# Substitutions in a nanobody against RimM

The starting design is a nanobody modelled against the bacterial ribosome maturation factor RimM. Every structure and binding outcome here is computed, and none is measured.

Target sequence: MKKPDLQYLGKFIKLFSFKGELIMFSEVNPESLTNLESIFIDLNGSYIPYNTGYIKPHKKNNYRLQIKGINNEADAKYLLKKEIYISYDKKLNSKSEDIPFNIQKNFNVFNNNDFIGKVFSIINNNGQCVIEVQINSKMILIPLVNDFIEEINPKKEEIKMILPEGLLDL

Starting nanobody: QVQLVESGGGLVQAGDSLRLSCAASGRTDDILVMGWFRQAPGKERERVASIFLIIGRTDYADSVKGRFTISRDNAKRTLYLQMNTLKPEDTAVYYCAAIVRRPAQYWGQGTQVTVSS

The predicted pose of the binder on its target:
Amino acid sequence: MKKPDLQYLGKFIKLFSFKGELIMFSEVNPESLTNLESIFIDLNGSYIPYNTGYIKPHKKNNYRLQIKGINNEADAKYLLKKEIYISYDKKLNSKSEDIPFNIQKNFNVFNNNDFIGKVFSIINNNGQCVIEVQINSKMILIPLVNDFIEEINPKKEEIKMILPEGLLDL
Amino acid sequence: QVQLVESGGGLVQAGDSLRLSCAASGRTDDILVMGWFRQAPGKERERVASIFLIIGRTDYADSVKGRFTISRDNAKRTLYLQMNTLKPEDTAVYYCAAIVRRPAQYWGQGTQVTVSS
């Protein structure tokens, strides 16, 4: 039987409420944590499993946690400064990677059926997406909005667009 | 549709500063990208600076990097170009441009900037 590996998730940094809620510092995006049902807390070298009630964003890189069985401030105090781990078979992502389109680097970009270049990178700001496209020796930014998109074909790695005149000059 | 009106041009000495403004009106919520272009006599129009409003990213022509700053006041729907350490080679008509979601490009009428030695 294979023992589960543990991955570092974060650390409790302060109390949040008299009901035993705590603030965790973590570089993991909270949207990646929405289905997280259990954690391990390092208590003096012993990794003790706990079930979570909820995990909500509090501030940048801070999360408010309710832990089942920790229902008051006194119990929560024992967890301050303790490190939090999860099972190895969970994937953790830092920051949100919520890209609204099924695209990746190196997709071929077409404007009015003419190939213009490949996606070099994808810039996402809360679902508002811009792609960088390398055209010869230049990098061009293209807003990735529905009105400019004719088709995205992930299997062919293609983005077919109809761009407004002048966009490629910006 | 969007209307763009530039202002703030004029005659200045080399080393001076100017701030250009571009007031946008009409369907300004559709604007995705704005930029400044310039055209000197006998030359082709060239990009000076751009701002991608949906991500806040700016870009500059190499000839103006470190001297010019593009910015936007979203409440006033006004685009700015702060031009510092002006040189005679910056003499041109400066145009504001916008790209909107419904695929169209709009231009202002231009404002003259003249930099004397």

Numbering runs sequentially along each chain, without an antibody scheme. All three binder loops meet a largely hydrophobic surface. In CDR1, L32 and V33 rest on the target's P143. In CDR2, F52 covers the target's L141 and P143, while R57 pairs with its E132. CDR3 lies along the target's V145, D147, F148 and the stretch from P164 to L170, where the framework joins in. Each trial modifies the incumbent, the best design so far.

Trial 1. The binder's V33 touches the target's P143 and L170, R101 its V145 and D147, and P103 its F148 and P164. Is predicted binding preserved, improved or reduced following V33F, R101L and P103V? Prediction: greatly reduced. The variant has no reliable pose. Crowding at 33 or the lost charge at 101 could be responsible, but the three substitutions cannot be separated.

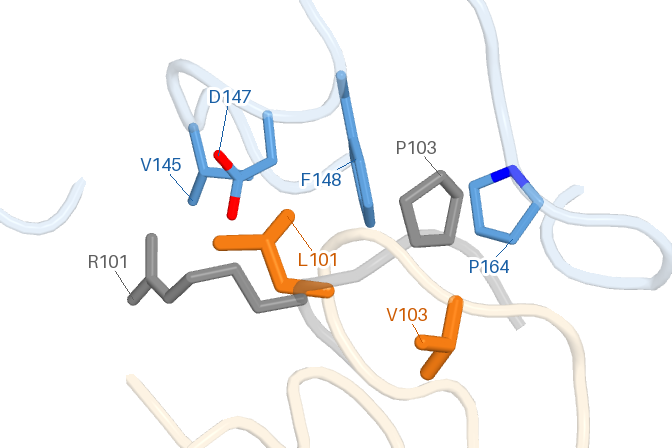
R101L and P103V, overlaid on the earlier pose near the target's V145, D147, F148 and P164, with old side chains gray, new ones orange and target residues blue. The close-ups each come from a single predicted structure, whose polar contacts are dashed; the discussion ignores those that don't recur across predictions.

Trial 2. The binder's L32 sits against the target's P143, V145 and F148, R101 against V145 and D147, and Q105 against E165. Are L32I, R101K and Q105S together expected to enhance or reduce affinity? Prediction: neither. The pose shifts, I32 lets go of the target's V145, K101 loses D147, and S105 hydrogen-bonds to the backbone of E165. Keeping a hydrophobe at 32 and a positive charge at 101 may make this tolerable.

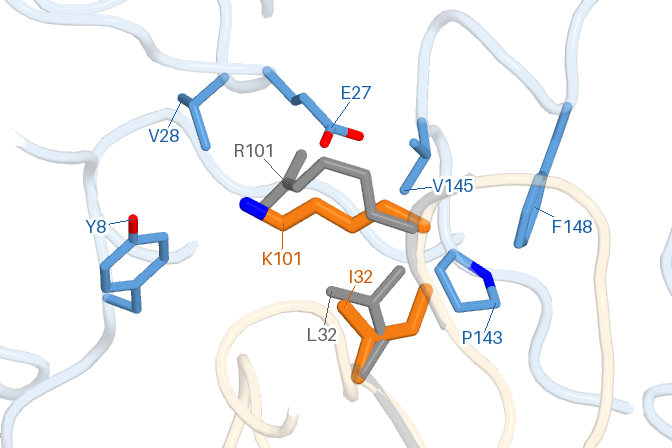
R101K and L32I near the target's P143, V145 and F148, with the old binder overlaid on the new pose.

Trial 3. L32Y puts a phenol ring where the binder's leucine meets the target's P143, V145 and F148. Does it help or harm predicted binding? Prediction: it harms it badly. No dependable pose emerges. A site that accommodates leucine or isoleucine is probably too tight or too nonpolar for tyrosine.

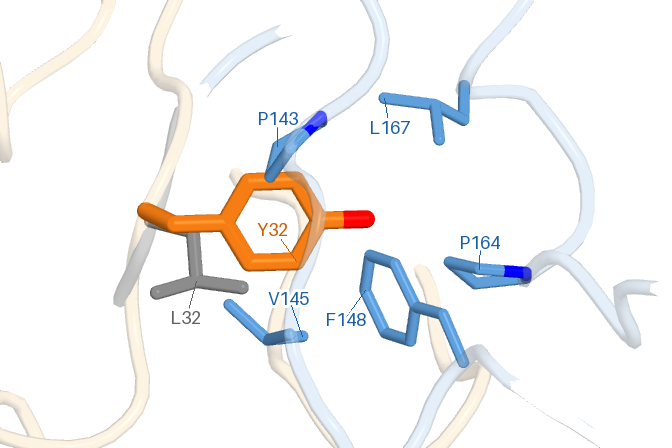
L32Y overlaid on the earlier pose, among the target's P143, V145 and F148.

Trial 4. The binder's D29, in CDR1, has no consistent contact with the target. True or false: D29F would outperform the incumbent in modelled binding. Prediction: true, and it becomes the incumbent. F29 settles against the target's L6, Y47 and Y85, a patch that plausibly suits an aromatic ring better than a carboxylate. Binder arginines gain contacts too: R27 hydrogen-bonds to the target's Y47, while R101 and R102 form salt bridges with its E27 and D42, respectively.

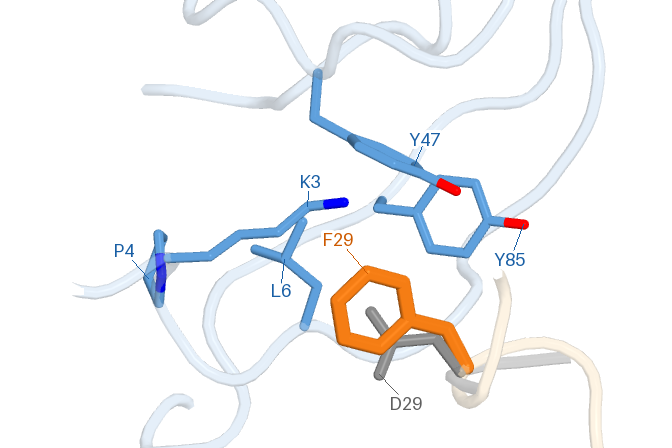
D29F beside the target's L6, Y47 and Y85, with the old binder overlaid on the new pose.

Trial 5. The binder's R27 now pairs with the target's D42 and E83 and hydrogen-bonds to Y47 and Y85. Its R101 pairs with the target's E27 and D147 and touches Y8 and V145. Does combining R27H and R101I improve predicted binding? Prediction: no, it makes it far worse. The model cannot place the binder with confidence. Removing two positive charges from an acidic surface is a likely cause, though their shares are unknown.

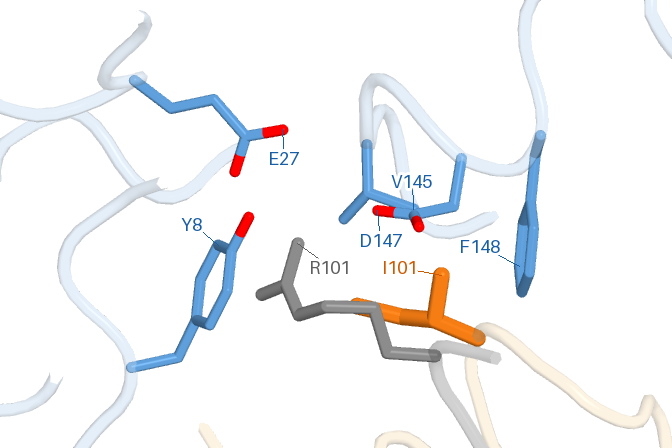
R101I overlaid on the earlier pose, near the target's Y8, E27, V145 and D147.

Trial 6. The binder's G35 only grazes the target's L170, and I55 leans on its I123 and V130. Is the variant with G35A and I55V predicted to bind more strongly? Prediction: no, about as well. A35 remains marginal and V55 keeps both partners, although a few contacts elsewhere fade. A smaller branched hydrophobe seems sufficient at 55.

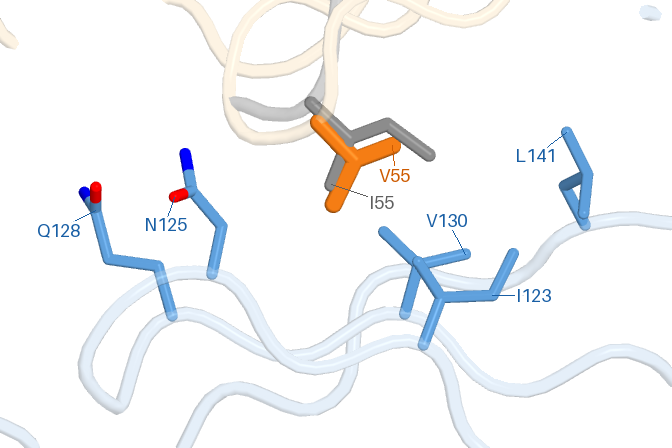
I55V beside the target's I123 and V130.

Trial 7. The binder's P103, in CDR3, rests on the target's F148 and P164. Is predicted binding preserved, improved or reduced following P103F? Prediction: sharply reduced. No credible pose remains. Despite the hydrophobic neighbours, a bulky, rigid phenyl ring may not fit here.

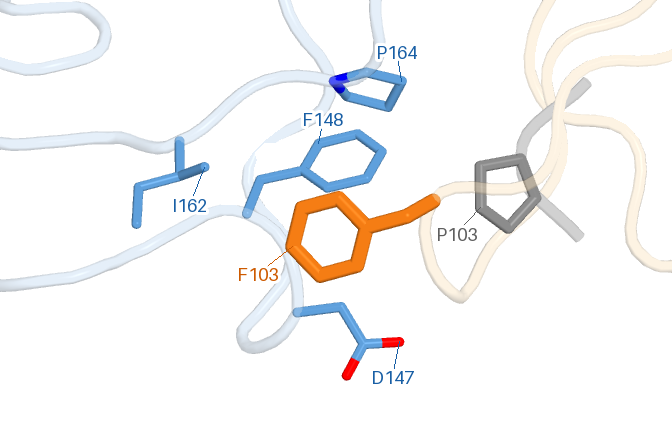
P103F near the target's F148 and P164.

Trial 8. P103R replaces that same proline, against the target's F148 and P164, with a long, charged side chain. Is it expected to enhance or reduce affinity? Prediction: neither, so the incumbent stays. R103 keeps both partners, adds the target's I162 and L163, and hydrogen-bonds to the backbone of D147 and I162, while the binder's Q105 loses its contact. Flexibility may let arginine fit where phenylalanine does not, but the extra contacts bring no net gain.

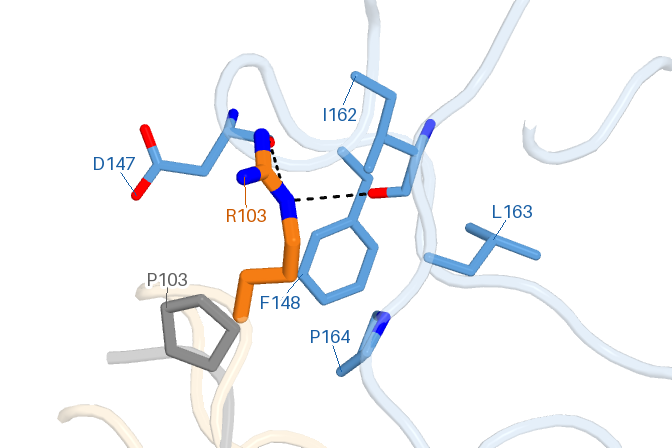
P103R with the target's D147, F148, I162, L163 and P164.

Trial 9. In CDR2, the binder's I54 touches the target's Q128 and makes a backbone hydrogen bond to N125. In CDR3, P103 meets the target's F148 and P164, and Q105 its E165. Do I54L, P103R and Q105R help or harm predicted binding? Prediction: they help, and all three enter the incumbent. L54 adds the target's V130, R103 bonds to the backbone of D147, and R105 forms a salt bridge with E165. Since P103R alone is neutral, the gain probably involves the added packing at 54, the new charge pair, or both.

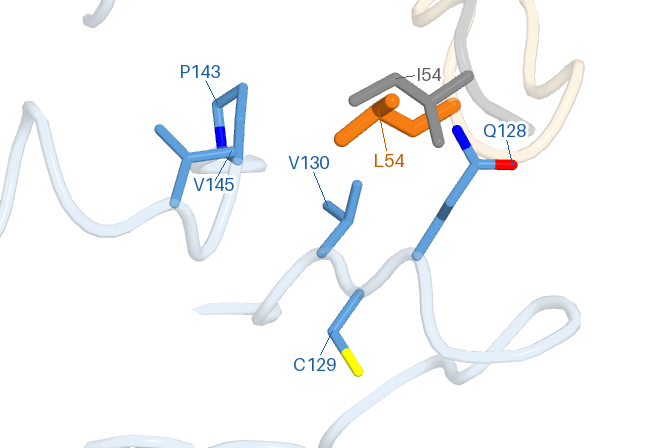
I54L near the target's Q128, V130 and P143.

Trial 10. The binder's F52 covers the target's L141 and P143, A104 brushes P164, and R105 pairs with E165. True or false: F52N, A104V and R105S together would beat the incumbent in modelled binding. Prediction: false, they fall far behind. N52 loses the target's P143, V104 stays peripheral, and S105 trades the salt bridge for a backbone hydrogen bond. Serine at 105 appears in neutral trial 2, which casts suspicion on the lost ring at 52 without isolating it.

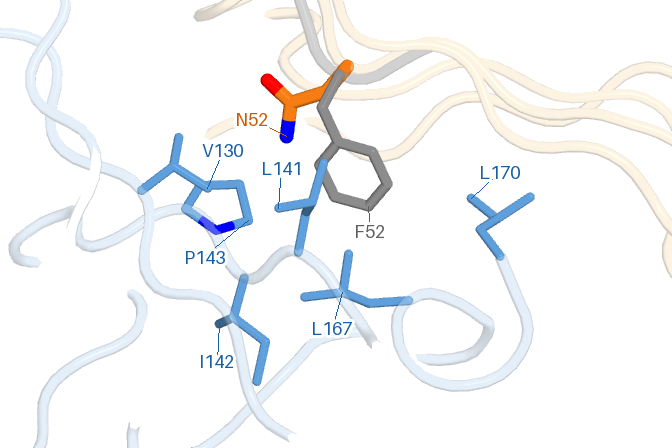
F52N near the target's L141, P143 and L170.

Trial 11. The binder's F52 lies on the target's L141 and P143, and I99 on its P164, L167 and L170. Does combining F52W and I99W improve predicted binding? Prediction: yes, and both are carried forward. The tryptophans keep the old partners. W52 adds the target's L170 and a hydrogen bond to the L141 backbone, and W99 adds G166 and a hydrogen bond to the E165 backbone. Indoles offer broad nonpolar faces plus a hydrogen-bond donor, which may suit these sites, though neither substitution is tested alone.

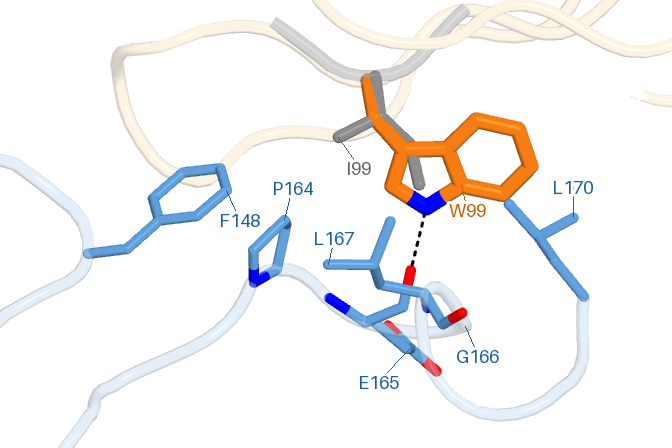
I99W with the target's P164, E165, G166, L167 and L170.

Trial 12. The binder's R27 forms salt bridges with the target's D42 and E83. Is R27P predicted to be a stronger binder? Prediction: no, it is about level, and the arginine stays. P27 makes no lasting contact, and the binder's R102 also loses its bridge to the target's E83. These charge pairs appear dispensable in this design, which makes R101I the likelier culprit in trial 5.

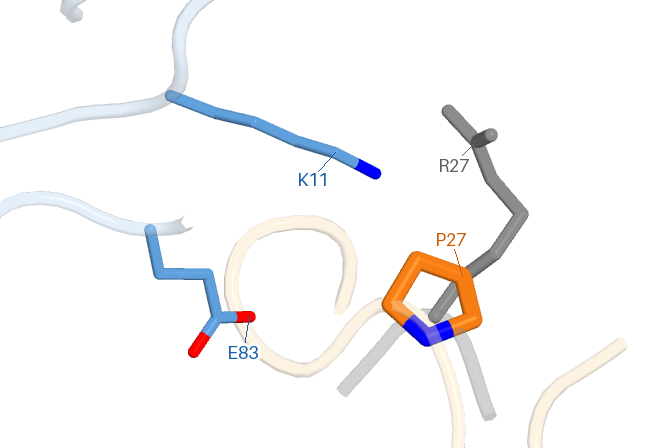
R27P near the target's K11 and E83, with the old binder overlaid on the new pose.

Trial 13. The binder's L54 contacts the target's N125 and Q128, D59 skims L170, and R103 bonds to the backbone of D147 and I162. Is predicted binding preserved, improved or reduced following L54E, D59I and R103H? Prediction: reduced. E54 gains a hydrogen bond to the target's Q128, I59 hardly engages, and H103 loses the bond to D147. That loss, or the cost of partly burying a glutamate, could explain the decline.

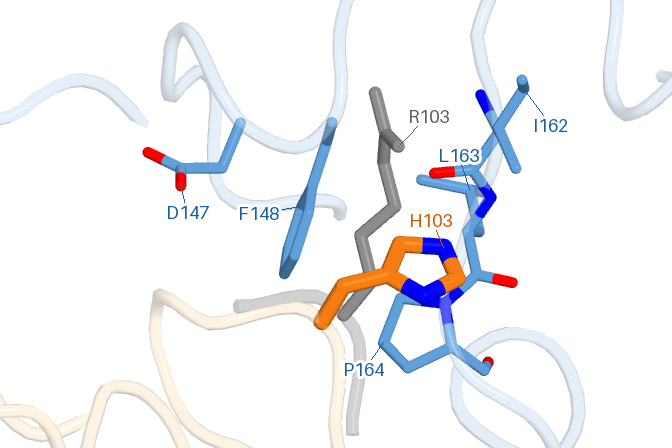
R103H with the target's D147, F148 and I162.

Trial 14. The binder's R101 lies along the target's Y8, V145 and D147 and pairs with its E27. Is R101T expected to enhance or reduce affinity? Prediction: reduce it. T101 retains only the target's D147. The pose shifts, costing the binder's R27 its salt bridges and F29 its contact with the target's L6. A long, positive side chain at 101 seems to help position the whole binder.

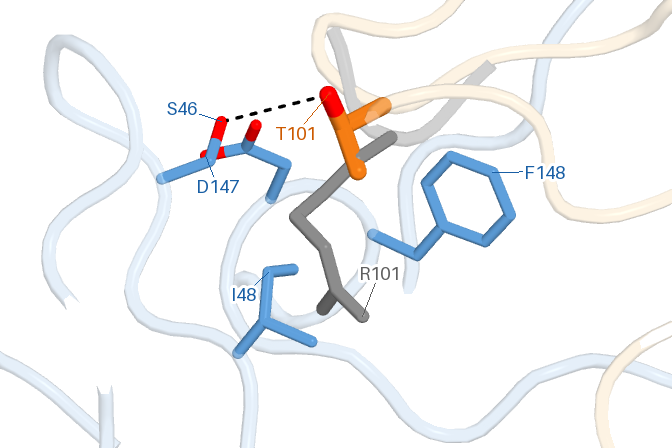
R101T near the target's D147 and F148, with the old binder overlaid on the new pose.

Trial 15. The binder's D30 hydrogen-bonds to the target's Y85 but sits close to the like-charged E83. Does D30A help or harm predicted binding? Prediction: it harms it. A30 makes only glancing contact with the target's Y85. The hydrogen bond is apparently worth more than relief from the repulsion.

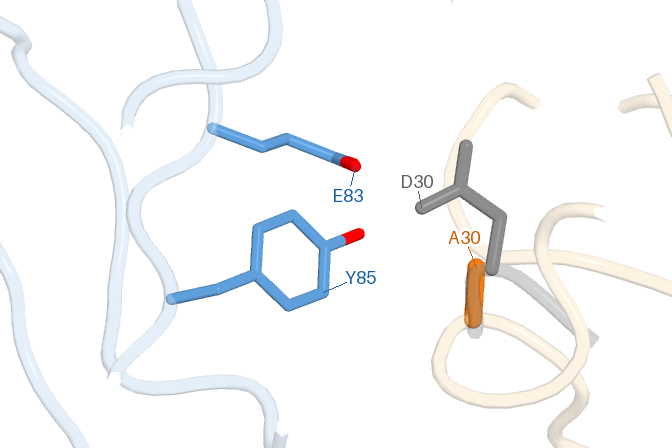
D30A beside the target's E83 and Y85.

The best design comes from trial 11 and carries D29F, F52W, I54L, I99W, P103R and Q105R. It has a confidently modelled interface and is predicted to bind far better than the starting nanobody.

Final sequence: QVQLVESGGGLVQAGDSLRLSCAASGRTFDILVMGWFRQAPGKERERVASIWLLIGRTDYADSVKGRFTISRDNAKRTLYLQMNTLKPEDTAVYYCAAWVRRRARYWGQGTQVTVSS

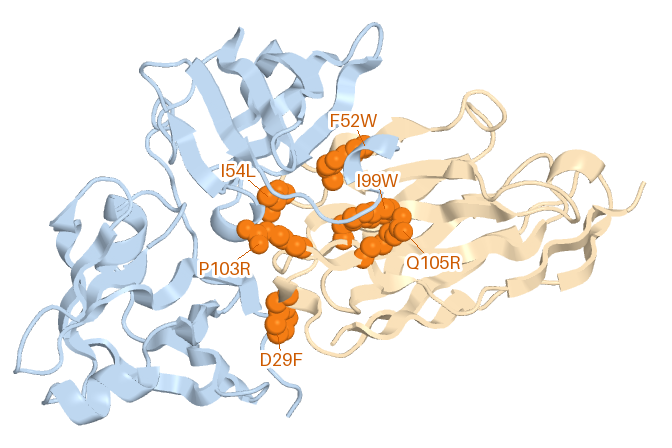
The final complex, with the target pale blue, the binder pale orange and side chains that differ from the start as orange spheres.

For this target, the predictions favor hydrophobic coverage with polar anchors around it. Phenylalanine at binder position 29, facing the target's L6, Y47 and Y85, is the one gain traced to a single substitution. Tryptophans at 52 and 99 are favored as a pair over the surface from the target's L141 and P143 to L170, with aliphatic side chains at 32, 54 and 55.

The predictions also favor a long, positive residue at binder position 101, near the target's E27 and D147, and aspartate at 30 to bond with its Y85. Arginines at 103 and 105 have support only as part of a combination, and the one at 27 looks optional. They argue against tyrosine at 32, phenylalanine at 103, threonine at 101 and alanine at 30, and less certainly against aliphatic residues at 101 or a small polar one at 52.